The target was a bacterial nucleotidyltransferase.

Target sequence: MKTDKSINQFGLRESDLAYIVKTLSRFDTIDKAIIFGSRAKGTYRNGSDVDIAIKGTIDLKTIAKLSYLLNQESFMPYKFDIVNYSKTQHGDLKEHIDRVGILIYDKNILQSA

Starting minibinder sequence: NPNGTLSQDQRMAKYRKQQWFDEWKQLFEELLDKRAKGEEGEDAAEYEIIIKFLAHELKRYAKHLREVAALEAELAAQQ

Structure prediction before any mutation:
């Protein structure tokens, strides 16, 4: 049974996840996006941040604009932390993203569709 | 709790947020400097949007980092 308020594995409304993916697709330089952290591990609580790693040819201005769109413009009730995967310098964080991260957006799949 | 230290998970989260804070603080300071020098060029409106957003986000991360530092000090005082 599908409900209007169905919650996905990340603890997000399915419509909100779709909105996040649509927002990501507005940026030509973002190749992939990955949810990590507690929402990827299933250990989130109400109020947990949504941690998203992005891959691509990403500058800080792009990350700042994406963060602005998701946190300020979207009216979603979540707080988003966006990181550039290739610029992440701490090995523990890269290992965490590699081990538990769940792909939510791939530009090449959307391009082929 | 072997007094005076954050857990491994807490330390990883602190480290992650500190690195993010440092990178965006550098961008924020660079944009403020360009604005002060009038070197924004055709990007002036975009600079203002980004500066305002970065100020807000840096304040949020700074608050989280101060809370972690206070916890560290409290744990250290328990020894």
């Amino acid at each position: 049974m599908k409900t209007d308020k169905s919650i996905n594995q990340f603890g997000l409304r399915e419509s909100d996840l779709a909105y996040i993916v649509k927002t990501l697709s507005r940026f030509d330089t973002i190749d992939k996006a990955i949810i990590f952290g507690s929402r990827a591990k299933g250990t989130y609580r109400n109020g947990s941040d949504v941690d998203i790693a992005i891959k691509g040819t990403i500058d800080l201005k792009t990350i700042a604009k994406l963060s602005y769109l998701l946190n300020q413009e979207s009216f979603m009730p979540y707080k988003f932390d966006i990181v550039n995967y290739s610029k992440t310098q701490h090995g523990d964080l890269k290992e965490h993203i590699d081990r538990v991260g769940i792909l939510i957006y791939d530009k090449n799949i959307l391009q082929s569709a | 709790n072997p007094n005076g230290t954050l857990s491994q998970d807490q330390r990883m989260a602190k480290y992650r947020k500190q690195q993010w804070f440092d990178e965006w603080k550098q961008l924020f300071e660079e944009l403020l400097d360009k604005r002060a020098k009038g070197e924004e060029g055709e990007d002036a409106a975009e600079y203002e949007i980004i500066i305002k957003f970065l100020a807000h986000e840096l304040k949020r991360y700074a608050k989280h980092l101060r809370e972690v530092a206070a916890l560290e000090a409290e744990l250290a005082a328990q020894q």

All structures and binding outcomes described here were predicted by computation, and none was measured.

The first mutant was Y15K+Q19R, and the verdict was a predicted loss. In the starting binder, Tyr15 lay against target His90 and Gln19 hydrogen-bonded to the backbone of target Lys87. The mutant could not be placed reliably on the target, so its contacts were unknown, and the starting design remained the incumbent.

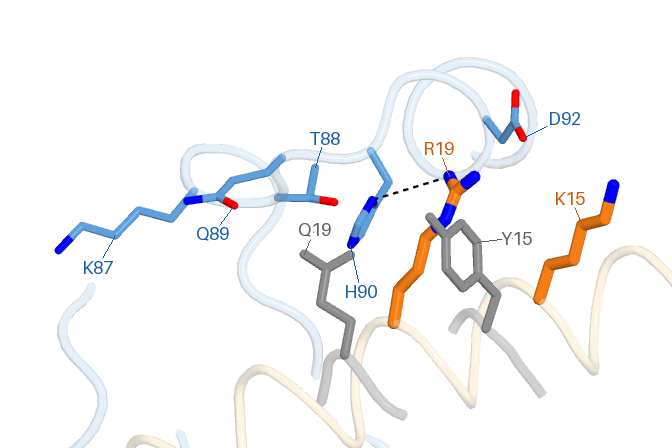
Y15K+Q19R near target Lys87, Thr88 and His90, with old side chains in gray, new ones in orange and target residues in blue. The close-ups each come from a single predicted structure, whose polar contacts are dashed; the text follows the consensus of the predictions, so the two can differ.

Owing to Q19R+R60N, the modelled complex weakened. Besides Gln19, this mutant replaced binder Arg60, which had formed a salt bridge with target Asp81 while sitting near the like charge of target Lys79. Again no dependable pose emerged. Q19R was common to both losses, but was never tested alone.

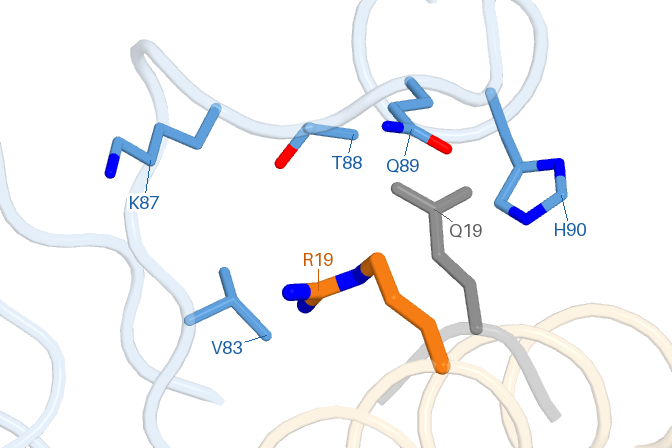
Q19R beside target Val83, Lys87 and Thr88.

Swapping in K17T+E46D left a weaker predicted binder. Binder Lys17 had paired with target Asp49 and Asp81, and binder Glu46 with target Lys61. Threonine carries no charge and aspartate has less reach than glutamate, so either pairing could have suffered, though the mutant's placement was too uncertain to tell.

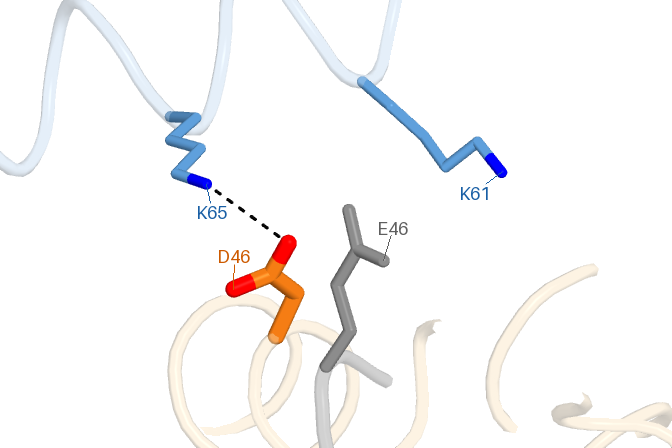
E46D with target Lys61 and Lys65.

With E46K+F53L, the binder was expected to bind less readily. The first substitution reversed the charge facing target Lys61, and the second removed an aromatic ring that had rested on target Ser67, Tyr68 and Gln72. Repulsion and poorer packing were both plausible causes, but there was no trustworthy pose to check them against.

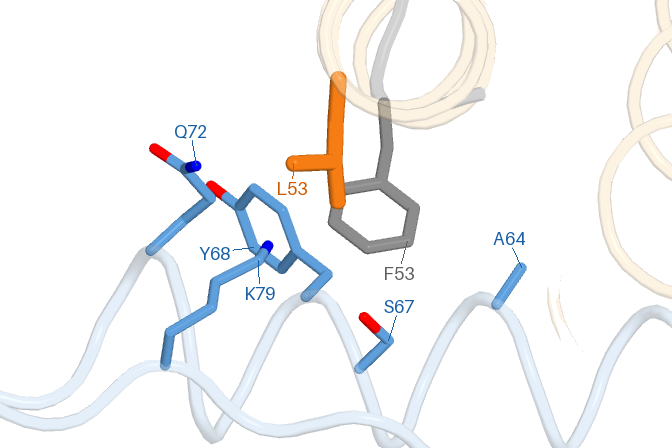
F53L among target Ser67, Tyr68 and Gln72.

When edited by Q8E+I50L, the binder was predicted to bind more strongly, and this mutant became the incumbent. Binder Gln8 had lacked a steady partner, whereas Glu8 formed salt bridges with target Lys41 and Arg99. Binder Ile50 had packed only against target Lys61, while Leu50 also reached target Ala64 and Lys65. Either the charge pairing or the broader packing could have supplied the gain.

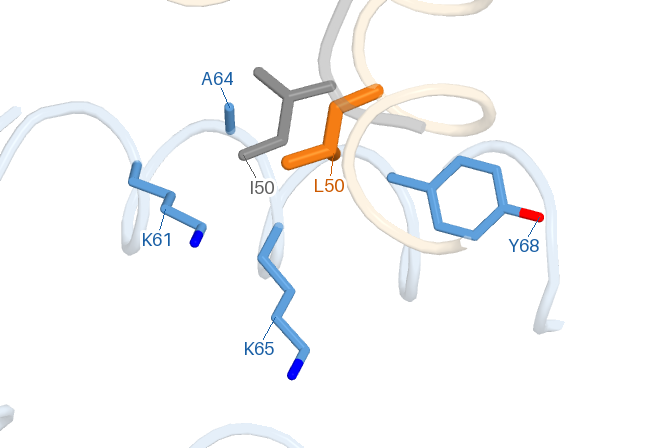
I50L with target Lys61, Ala64 and Lys65.

For L50D, the computed verdict was a loss. Binder Asp50 only grazed target Lys61, giving up the leucine's packing, and a salt bridge from binder Asp43 to that lysine also disappeared. Nearby lysines might seem to invite an acid, but their long hydrocarbon stems, together with target Ala64, apparently suited a nonpolar partner better.

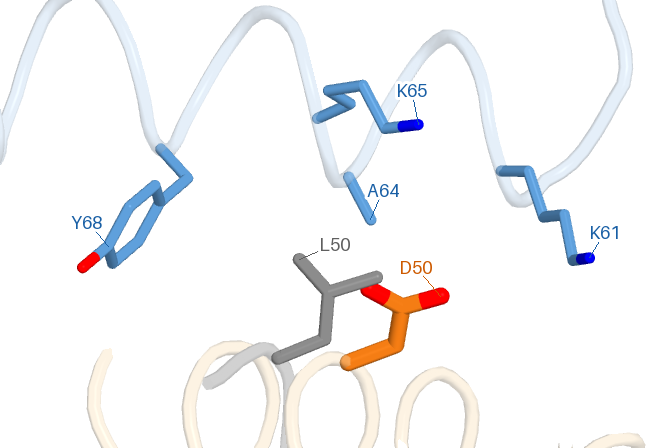
L50D with target Lys61, Ala64 and Lys65.

As a result of Y15E+E23L, the predicted complex weakened. Binder Tyr15 had covered target His90 and Leu93, whereas Glu15 scarcely met the histidine. Binder Leu23 packed against target Leu60 much as Glu23 had. Contacts shifted elsewhere too, with binder Arg16 and Glu46 losing salt bridges to target Asp81 and Lys61, respectively. Removal of the tyrosine ring was a likely cause, though not an isolated one.

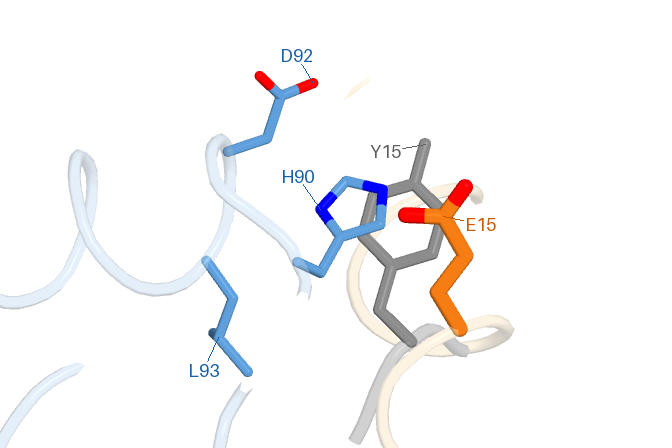
Y15E near target His90, Asp92 and Leu93.

Introducing W24F+H56K produced a far stronger predicted binder, and both substitutions were carried forward. In the incumbent, Trp24 had leaned on target Ser67, while the smaller Phe24 settled against target Leu60, Ile63 and Ala64. Binder His56 had made no lasting contact and Lys56 only brushed target Gln72, although binder Arg60 gained packing against target Lys79. A better fit of the ring to the nonpolar patch seemed the likelier explanation, but the substitutions were not separated.

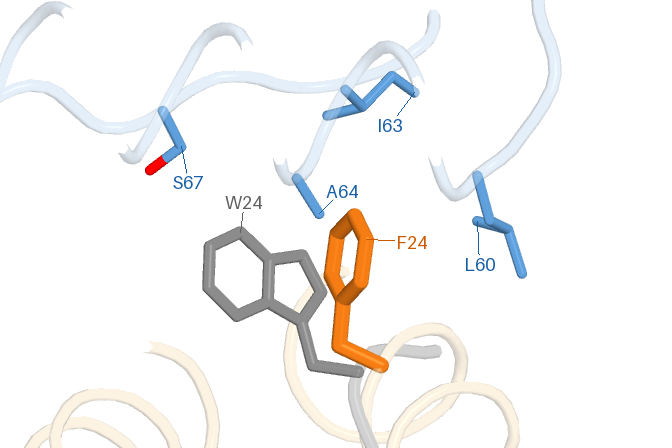
W24F with target Leu60, Ile63, Ala64 and Ser67.

Carrying E23I+I49Q, the binder was predicted to engage the target less readily. Binder position 23 stayed against target Leu60, but Gln49 kept little of the contact that Ile49 had made with target Tyr68. This suggested that a polar amide was a poor replacement for hydrocarbon beside that ring, although a cost from E23I could not be excluded.

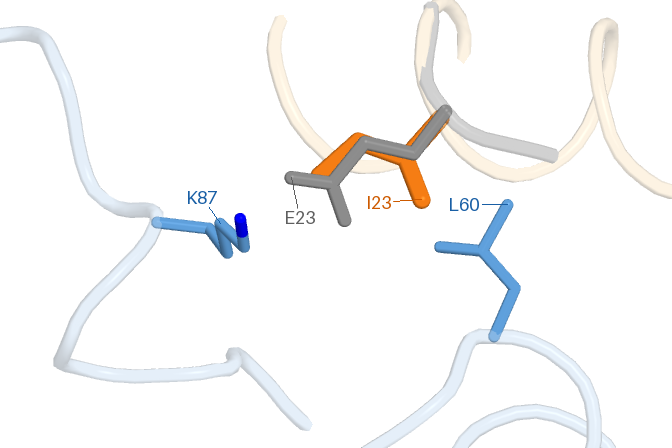
E23I with target Leu60 and Lys87.

Once edited by R16A+D22L, the binder was expected to bind about as strongly, and the incumbent stayed. Binder Arg16 had formed salt bridges with target Asp49, Asp51 and Asp81, and Ala16 kept only the packing against target Phe36. Neither residue at binder position 22 engaged the target steadily. New contacts from binder Asp9 to target Thr43 and from binder Gln26 to target Leu60 may have compensated, or the bridges may have been worth little.

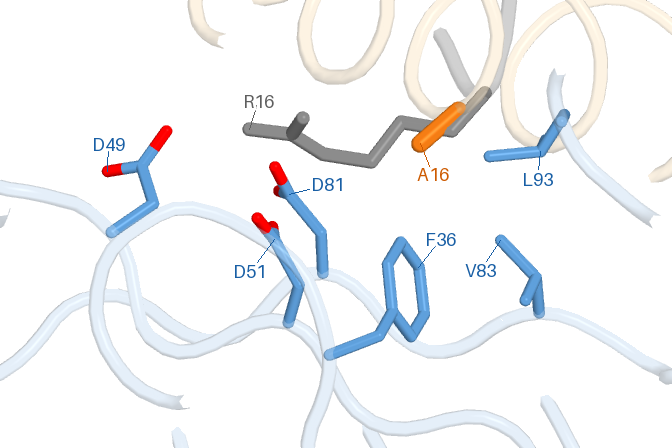
R16A with target Phe36, Asp49, Asp51 and Asp81.

The verdict on D9N+F24Y was a large predicted loss. Binder Asn9 made a hydrogen bond to target Lys41 where Asp9 had made a salt bridge. Binder Tyr24 still packed against target Ile63 and Ala64 and bonded to the Ile63 backbone, but lost target Leu60. Burying a hydroxyl in this nonpolar patch may have cost more than its bond repaid, and the missing charge at position 9 may also have mattered.

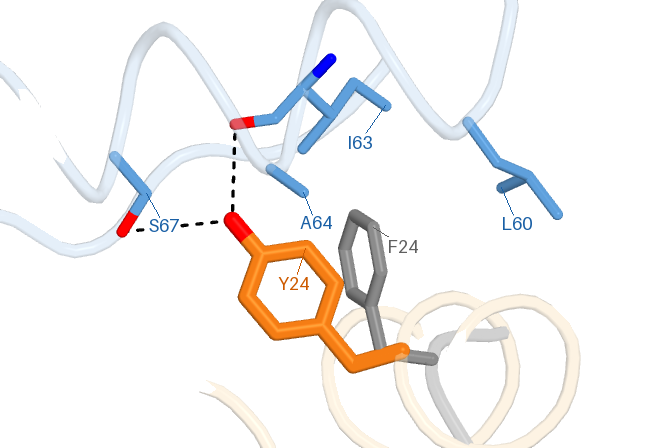
F24Y with target Leu60, Ile63 and Ala64.

Owing to W20I, the modelled complex strengthened greatly, and this mutant became the incumbent. Binder Trp20 had bonded to the backbone of target Ile82 in the starting design, but by this stage hardly touched it. Ile20 packed along the target strand at Asp81, Ile82 and Val83, and binder Asp9 and Gln26 picked up target Thr43 and Leu60, respectively. The gain belonged to this substitution alone, probably because a compact, branched side chain let the helix sit more snugly against the strand.

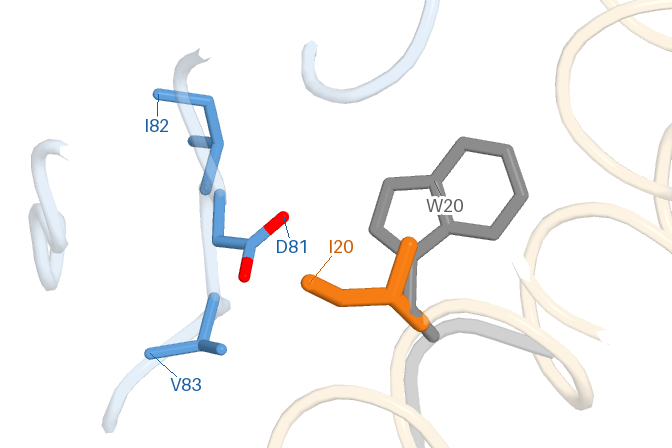
W20I with target Asp81, Ile82 and Val83.

Swapping in K17R+F53Y left predicted binding about level with the incumbent, and neither was kept. Binder Arg17 preserved the lysine's salt bridges to target Asp49 and Asp81. Binder Tyr53 retained the phenylalanine's packing and added hydrogen bonds to target Ser67 and Asn71, while binder Asp9 lost its bond to target Thr43. The added bonds may merely have replaced ones made with water.

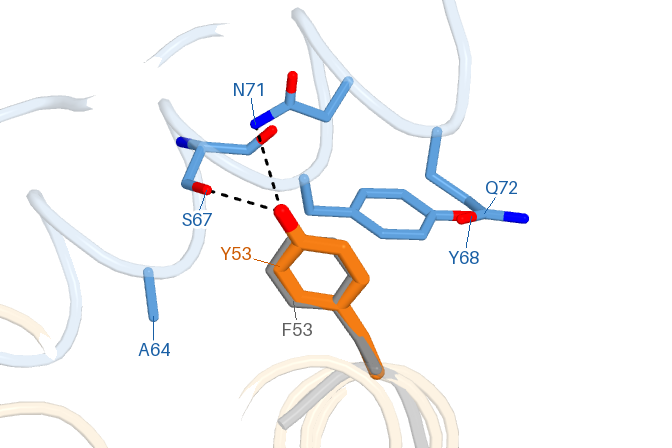
F53Y among target Ser67, Tyr68, Asn71 and Gln72.

With I49L, the binder was expected to bind much as before, so Ile49 stayed. Both isomers packed against target Tyr68. Elsewhere, binder Leu50 gained contact with target Lys61 and binder Asp9 lost its bond to target Thr43. The exact branching of the nonpolar side chain appeared to matter little here.

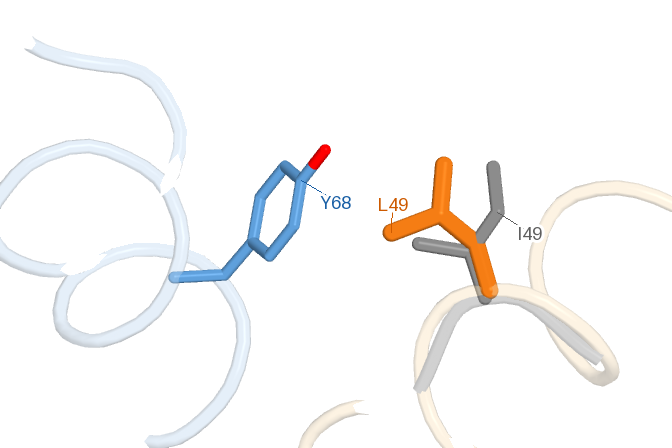
I49L beside target Tyr68.

When edited by R16L, the binder was predicted to bind about as strongly, and the incumbent held. Binder Leu16 gave up the arginine's salt bridges but packed against target Phe36, Asp51, Asp81 and Val83, while binder Ile20 lost touch with target Ile82. A positive charge at position 16 thus seemed dispensable despite the acidic surroundings.

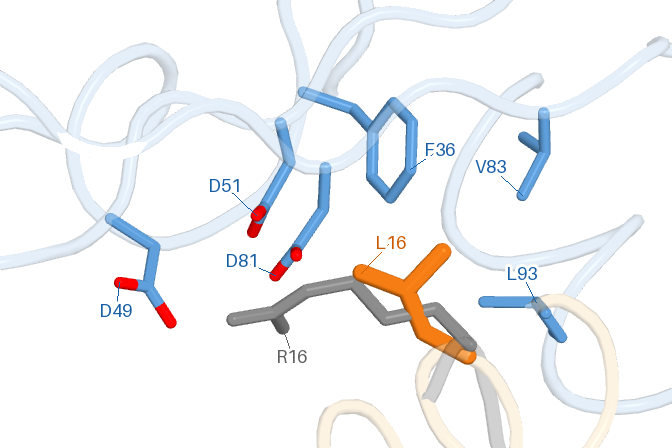
R16L with target Phe36, Asp51, Asp81 and Val83.

For F53I+Y61K, the verdict was a predicted loss. Binder Ile53 still met target Tyr68 but no longer reached Ser67 or Gln72 on the same helix. Binder Tyr61 had both packed against and hydrogen-bonded to target Asp81, and Lys61 offered a salt bridge instead. The loss of either aromatic surface could have outweighed the new charge pair.

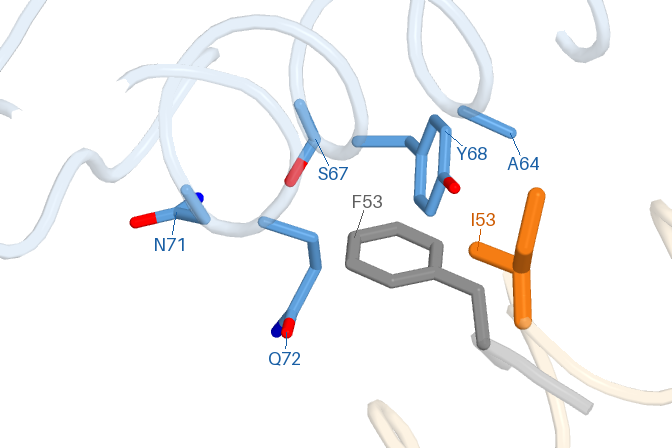
F53I among target Ser67, Tyr68 and Gln72.

After E57A+H64F, the modelled complex held together about as before, and the incumbent was retained. Binder Ala57 dropped the salt bridge from Glu57 to target Lys79, and neither histidine nor phenylalanine at binder position 64 found a steady partner. That bridge appeared to contribute little.

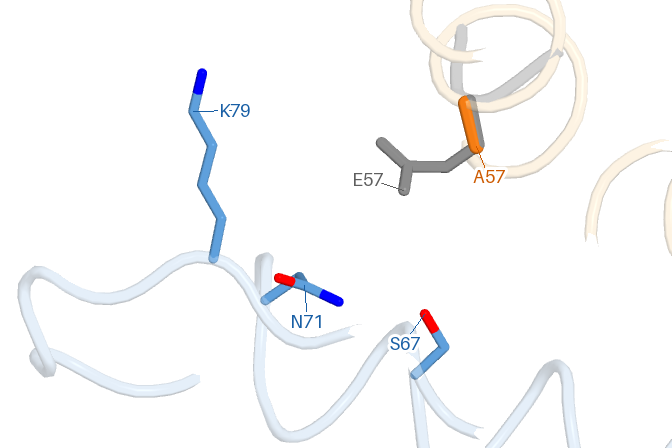
E57A with target Ser67, Asn71 and Lys79.

Introducing R16A alone gave a mutant predicted to bind much like the incumbent, and it was not adopted. Binder Ala16 again kept only target Phe36, while binder Asp9 and Leu50 gained packing against target Ser38 and Lys61, respectively. As with leucine, the result suggested that the arginine's salt bridges did little more than repay the cost of stripping water from the charges.

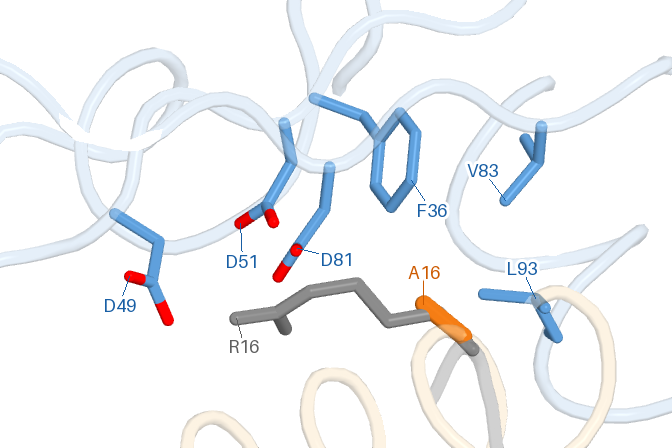
R16A near target Phe36, Asp49, Asp51 and Asp81.

Bearing E8W+F53L, the binder was expected to bind less readily. Binder Trp8 rested on target Asp92, abandoning the salt bridges from Glu8 to target Lys41 and Arg99. Binder Leu53 kept target Tyr68 and Gln72 but traded target Ser67 for Ala64. Either the missing charge or the missing ring could have been responsible.

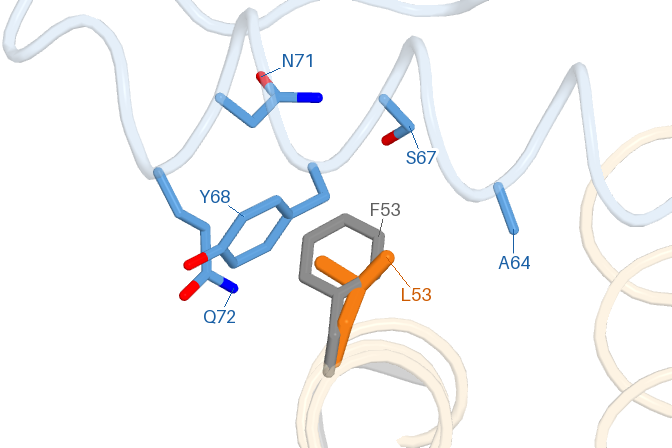
F53L among target Ala64, Ser67, Tyr68 and Gln72.

The best design overall carried Q8E+W20I+W24F+I50L+H56K. It was predicted to bind far better than the starting design, with a confidently modelled interface.

Final sequence: NPNGTLSEDQRMAKYRKQQIFDEFKQLFEELLDKRAKGEEGEDAAEYEILIKFLAKELKRYAKHLREVAALEAELAAQQ

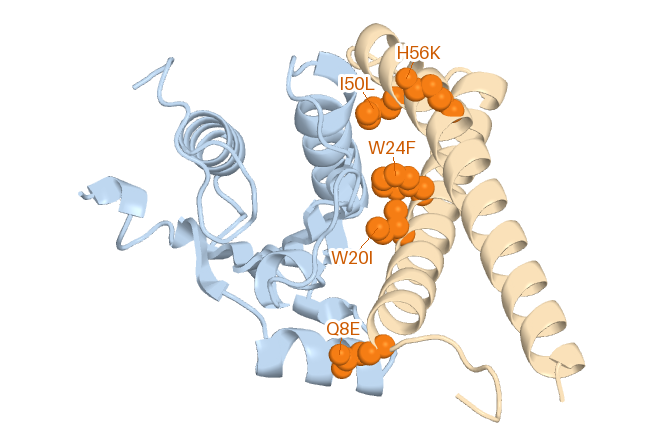
The whole final complex, with the target in pale blue, the binder in pale orange and side chains that differ from the start as orange spheres.

The predictions favored, above all, nonpolar side chains sized to the target's surface. The clearest case was isoleucine rather than tryptophan at binder position 20, against the target strand from Asp81 to Val83. Along the target helix from Leu60 to Gln72, they favored binder Phe24, Leu50, isoleucine or leucine at 49, and phenylalanine or tyrosine at 53. Binder Tyr15 against target His90 and Leu93, and binder Tyr61 against target Asp81, also looked worth keeping, although most of these preferences rested on paired substitutions. Binder Met12 and Leu27 added packing but were never varied.

Around that packing, the predictions favored acids at binder positions 8 and 9, near target Lys41 and, for position 8, Arg99, and glutamate at 46, near target Lys61 and Lys65. They also favored lysine or arginine at binder position 17, facing target Asp49 and Asp81, and a hydrogen-bonding glutamine at 19. Binder positions 16, 22, 57 and 64 tolerated change, even where it removed salt bridges. The choices to avoid were tryptophan at 20 and aspartate at 50 and, less certainly, tryptophan or tyrosine at 24, a charged residue at 15, arginine at 19, a polar residue at 49 and loss of the ring at 53.